Engineering a nanobody against an ABM domain protein from Saccharomonospora viridis

The nanobody covers a patch of helices and adjoining loops on an ABM domain-containing protein from Saccharomonospora viridis. This surface mixes acidic and amide side chains with nonpolar ones, including proline, leucine, methionine and phenylalanine. Every structure and outcome here is a computed prediction, not a laboratory measurement.

Target sequence: MEIRAIAEMRIKPGVEIATVVECARQISSRAEEQDSATIAHNYYVDANRRLLVAHEHYEDSEAMIAHLNNMDPDVTQTLMSSVEVLSMRIFGKVSDELREMLTDFGSPSSSISSVGFTRR

Starting nanobody: QVQLVESGGGLVRTGGSLRLSCAASGSNLRNLHFKWYRQAPGLQREWIATIKRNGKATYASSVEGRFTGSRENEETVYLYLNNLEPEDTAVYYCEVLRLFSPDSYWGQGTQVTVSS

At the outset, the binder's CDR1 loop reaches target E100, M101 and D104, as well as P73 and D74. CDR2 lies by target N69, N70 and P73, while CDR3 meets target L68, Q77, M80 and F105, among others. Each mutant is made from the incumbent, the best design so far, and compared with it. Swaps always name binder residues.

1. T50I+K52W changes CDR2, where T50 grazes target P73, and K52 rests on that proline, hydrogen-bonds to the target N70 backbone and sits near the like-charged target R30. Against the target, the pair makes for an essentially unchanged binder in the prediction, so the incumbent stays. Both new side chains lie against target P73, while binder L97 leaves target Q77. Added nonpolar contact and relief of repulsion may roughly offset the lost interactions.

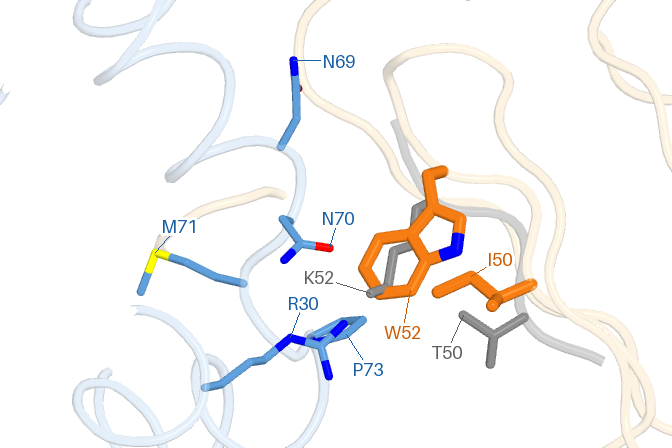
T50I+K52W beside target R30, N70 and P73, with old side chains in gray, new ones in orange and target residues in blue. Throughout, dashed lines are the polar contacts of just the one model drawn; the description keeps to bonds found in a majority of the models.

2. K52G+D103L removes the same lysine side chain and replaces a CDR3 aspartate that skims target Q77. With these swaps in place, the binder is predicted to underperform the incumbent by a wide margin. Neither new residue keeps a steady contact. Binder T50 and L99 gain packing, but L97 loses target P73 and P102 loses target M80. Glycine probably leaves a gap at position 52, though either swap could contribute.

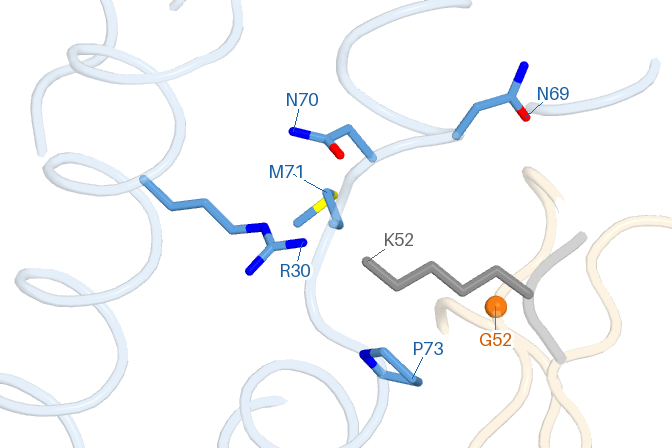
K52G beside target R30, N70 and P73.

3. L97Y+S101T alters CDR3, where L97 presses against target P73 and Q77, and S101 brushes target Q77 and M80. For this mutant, predicted binding to the target is much lower. The model cannot place the binder reliably, so no contacts explain the loss. Tyrosine may be too bulky for the leucine's space.

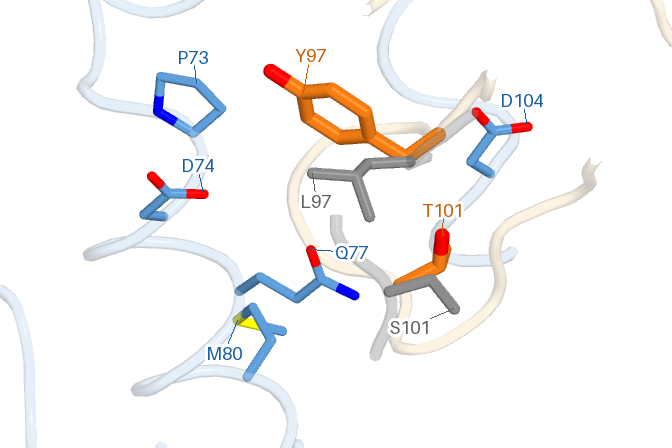
L97Y+S101T near target P73, Q77 and M80.

4. R98I+D103G removes two CDR3 charges, with R98 only just reaching target D104 and binder D103 only just reaching target Q77. The binder bearing these swaps is expected to stick to the target far worse than the incumbent. I98 has no steady partner. The G103 backbone hydrogen-bonds to target Q77, but binder P102 loses its own bond to that residue, and binder N28 loses its bond to target D104. Glycine may loosen the loop, and losing arginine may weaken attraction to the acidic surface.

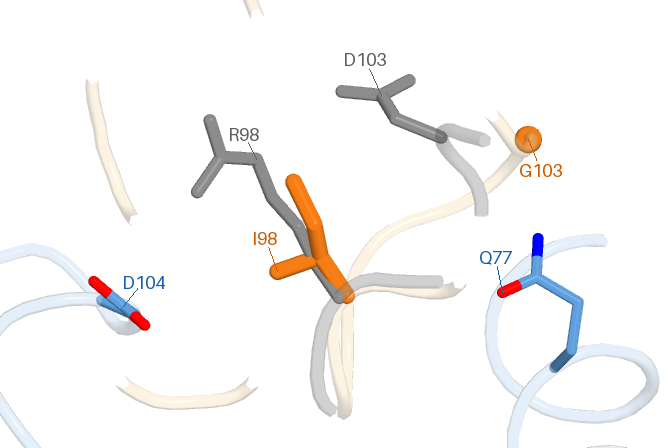
R98I+D103G near target Q77 and D104.

5. H33N+N54D replaces a CDR1 histidine lying against target P73 and a CDR2 asparagine lying against target N69. Assessed against the target, the mutant shows a large loss in computed affinity. No dependable bound arrangement emerges, leaving the cause open. One possibility is the cost of burying a charged aspartate beside a neutral amide.

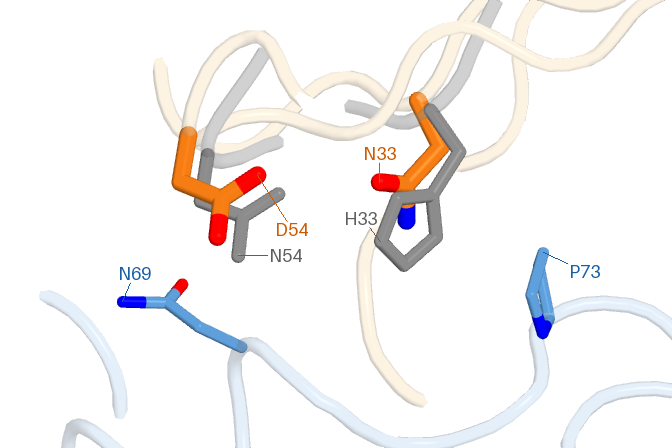
H33N+N54D beside target N69 and P73.

6. K52H+P102A changes the lysine beside target N70 and P73, along with a CDR3 proline that contacts target M80 and S81 and bonds through its backbone to target Q77. Carrying both swaps, the binder is predicted to be much weaker than the incumbent. H52 retains only target P73, and A102 only target S81. The loss of hydrogen bonds at both sites, and of proline's packing and rigidity, plausibly accounts for the drop.

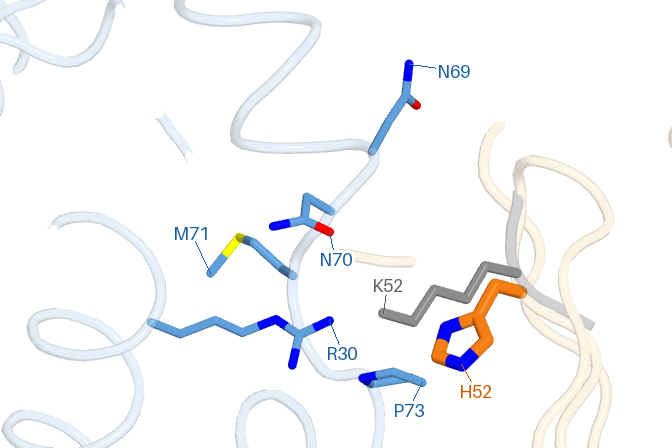
K52H among target R30, N70 and P73.

7. T50K+L97I replaces the threonine at the edge of target P73 and reshapes the leucine touching target P73 and Q77. Against the target, the pair makes for a better predicted binder and becomes the incumbent. K50 lies along target P73 and forms salt bridges with the flanking D72 and D74, while I97 keeps target Q77. Binder R30 moves its salt bridge from target E100 to D104, and K52 loses its hold on target P73 and the N70 backbone. A positive charge between two carboxylates is the likeliest benefit, although the swaps are not tested separately.

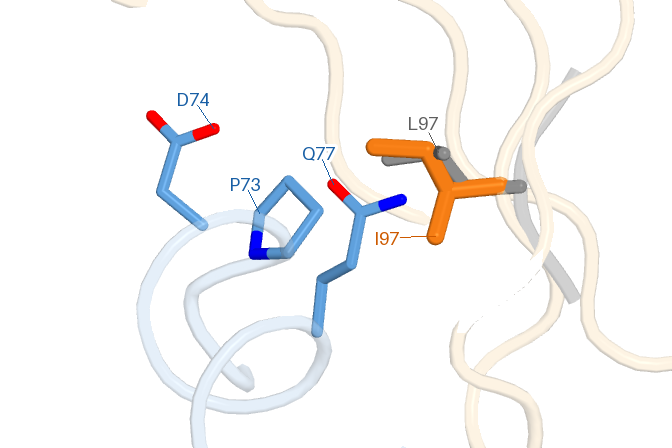
L97I beside target P73, D74 and Q77.

8. R30S+H33L changes CDR1, where binder R30 now contacts target E100, T103 and D104, and H33 rests on target P73. With these swaps in place, the modelled binder falls far short of the incumbent. Its position on the target is too uncertain for contacts to be read. Serine may be too short to reach the arginine's partners, or leucine may fit poorly where a polar side chain sat.

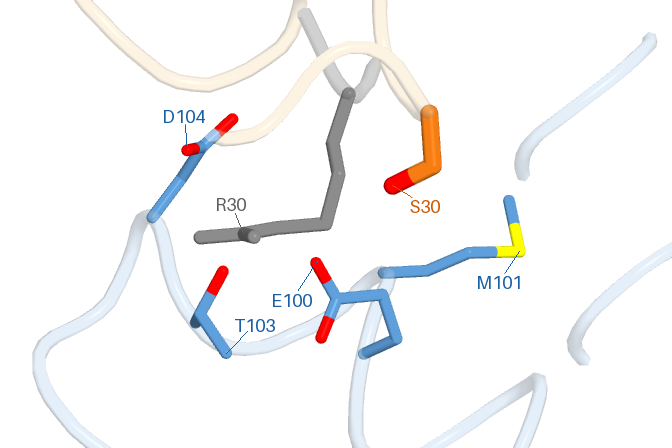
R30S near target E100, T103 and D104.

9. R30Q+K52Y replaces that same arginine and the CDR2 lysine, which now touches and hydrogen-bonds to target N70 while remaining close to target R30. For this mutant, predicted binding is higher, and both swaps are carried forward. Q30 keeps a hydrogen bond to target T103, and Y52 spreads across target R30, M71, D72 and P73. Binder R98 gains a salt bridge to target D104 as binder N28 and N31 lose their bonds to it, and F100 gains target L102. Tyrosine probably helps by replacing a repelled charge with a broad packing surface, though Q30 may share the credit.

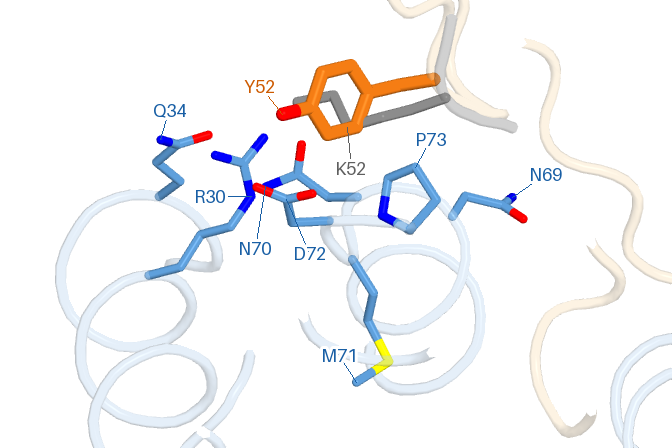
K52Y among target R30, M71, D72 and P73.

10. I97P+F100Y alters CDR3, where I97 touches target Q77 and F100 nestles among target L68, L102 and F105. The binder bearing the pair is predicted to stick far less well than the incumbent. There is no trustworthy complex to show why. Proline could distort the base of the loop, and the tyrosine hydroxyl could be costly to bury among nonpolar side chains.

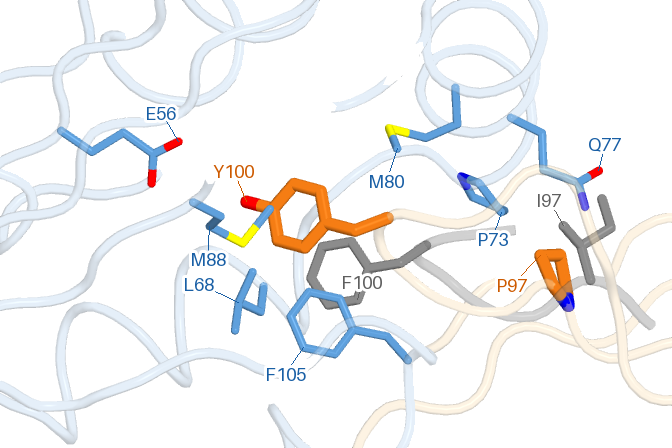
I97P+F100Y near target L68, Q77 and F105.

11. H33N+T58E replaces the histidine on target P73 and a CDR2 threonine with no steady target contact. Assessed against the target, the mutant shows a gain in computed affinity and becomes the incumbent. N33 still touches target P73, and E58 forms a salt bridge with target R30 despite lying near the like-charged target D72. Binder N31 regains its bond to target D104, and Y52 extends to target N70. The new bridge is a plausible source of the gain. Since H33N is tolerated here, suspicion in mutant 5 shifts toward N54D, although the backgrounds differ.

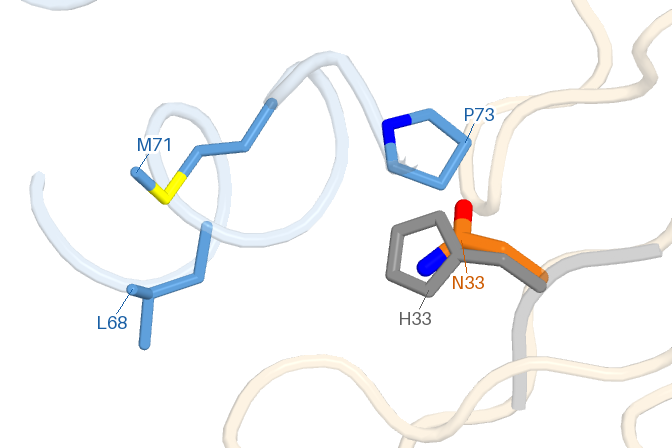
H33N near target L68, M71 and P73.

12. S101F+D103L puts hydrophobic side chains at two CDR3 positions that lightly touch target Q77, with S101 also skimming target M80. Carrying these swaps, the binder is expected to be weaker than the incumbent. Both new residues still only graze target Q77. Meanwhile, binder F100 loses target L102, P102 loses target M80, and S104 loses its bond to target Q77. The swaps seem to disturb their neighbours while burying little surface themselves.

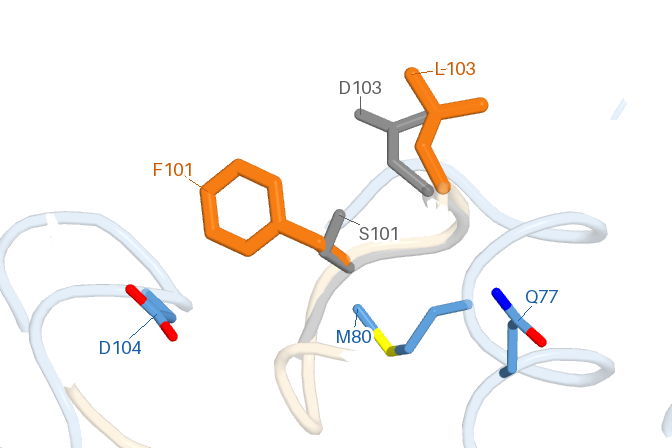
S101F+D103L near target Q77, M80 and D104.

13. Y52Q+S104Y replaces the ring covering target R30 and N70 through P73, and the CDR3 serine that hydrogen-bonds to target Q77. Against the target, the pair makes for a far worse binder in the prediction. Q52 keeps target P73 and bonds to target R30 and the N70 and M71 backbones, while Y104 rests on target Q77 without the serine's bond. Binder R53 loses a backbone bond to target N69, and P102 loses target M80. The new hydrogen bonds apparently cannot repay the lost ring packing and the disruption elsewhere.

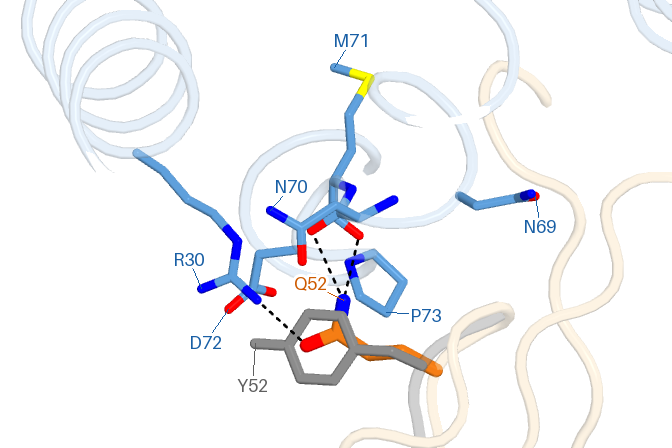
Y52Q among target R30, N70, M71 and P73.

14. R98K+D103P changes the arginine paired with target D104 and the aspartate at the fringe of target Q77. With these swaps in place, the binder is predicted to underperform the incumbent. K98 keeps the salt bridge and adds a backbone bond to target Q77, whereas P103 makes no lasting contact. Binder I97 and L99 gain target P73, but L99 loses target L68, F100 loses target L102, and Q30 loses target T103. The loop may shift away from the hydrophobic patch even though the charge pair survives.

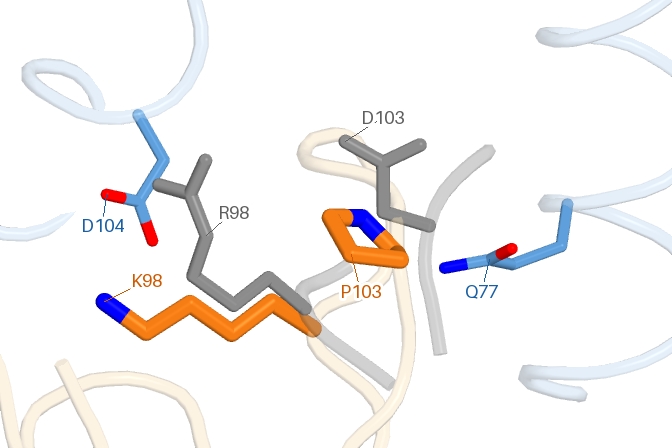
R98K+D103P beside target Q77 and D104.

15. L99I+S104L replaces a CDR3 leucine that fits against target L68, M71 and T76, with a backbone bond to the last, and the serine bonded to target Q77. For this mutant, computed binding is lower. I99 retains only target L68, L104 touches target Q77 without a hydrogen bond, and binder R98 loses its salt bridge. Isoleucine branches closer to the backbone and probably fills this site less well, though losing the serine may also matter.

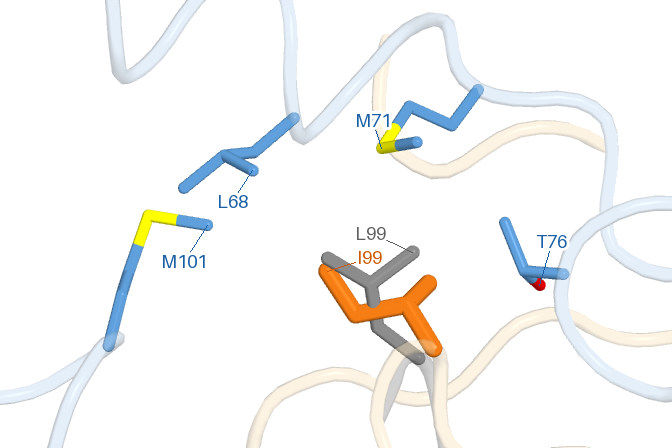
L99I beside target L68, M71 and T76.

16. N31H+I97K changes a CDR1 asparagine bonded to target D104 and the M101 backbone, and the isoleucine on target Q77. The binder bearing these swaps is modelled as sticking much more weakly than the incumbent. H31 touches target M101 but makes neither bond. K97 gains a salt bridge to target D74, a bond to target Q77 and contact with target P73, while binder K50 and Y52 both lose that proline. The added lysine may displace useful packing just as histidine weakens the CDR1 attachment.

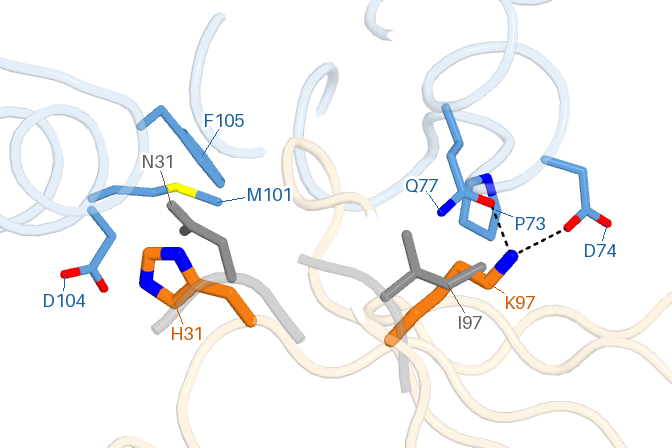
N31H+I97K near target P73, D74, Q77, M101 and D104.

The best design overall is mutant 11, which carries R30Q+H33N+T50K+K52Y+T58E+L97I. It is predicted to bind far better than the starting nanobody, and its interface is modelled with confidence.

Final nanobody: QVQLVESGGGLVRTGGSLRLSCAASGSNLQNLNFKWYRQAPGLQREWIAKIYRNGKAEYASSVEGRFTGSRENEETVYLYLNNLEPEDTAVYYCEVIRLFSPDSYWGQGTQVTVSS

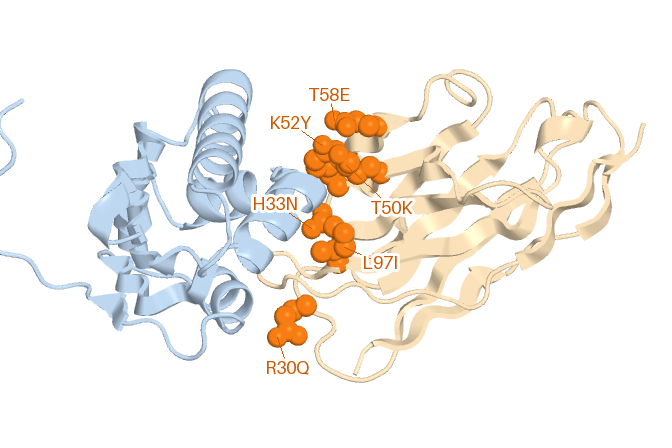
The whole final complex, with the target in pale blue, the binder in pale orange and side chains that differ from the start as orange spheres.

The predictions favor a binder that matches the charges around target P73 while covering the proline itself. Binder K50 pairs with target D72 and D74, K35 with target D74, and E58 with target R30. A broad tyrosine ring suits binder position 52, and asparagine is accommodated at 33. Nearby, binder R53, N54 and K56 supply hydrogen bonds around target N69 and N70. In CDR1, the amides Q30 and N31 serve target T103, M101 and D104.

In CDR3, the predictions favor aliphatic I97 against target Q77, a positive R98 facing target D104, and nonpolar L99 and F100 on the patch formed by target L68, M71, L102 and F105. Binder P102 covers target M80 and S81 and, with the small polar S104, hydrogen-bonds to target Q77.

Because the swaps come in pairs, individual blame remains tentative. Still, the predictions discourage glycine, histidine or glutamine at binder position 52, aspartate at 54, tyrosine, proline or lysine at 97, and bulky side chains at 101 or 104. They also favor keeping binder D103: it scarcely meets the target, yet every mutant that replaces it fares worse, perhaps because it helps hold the loop in shape.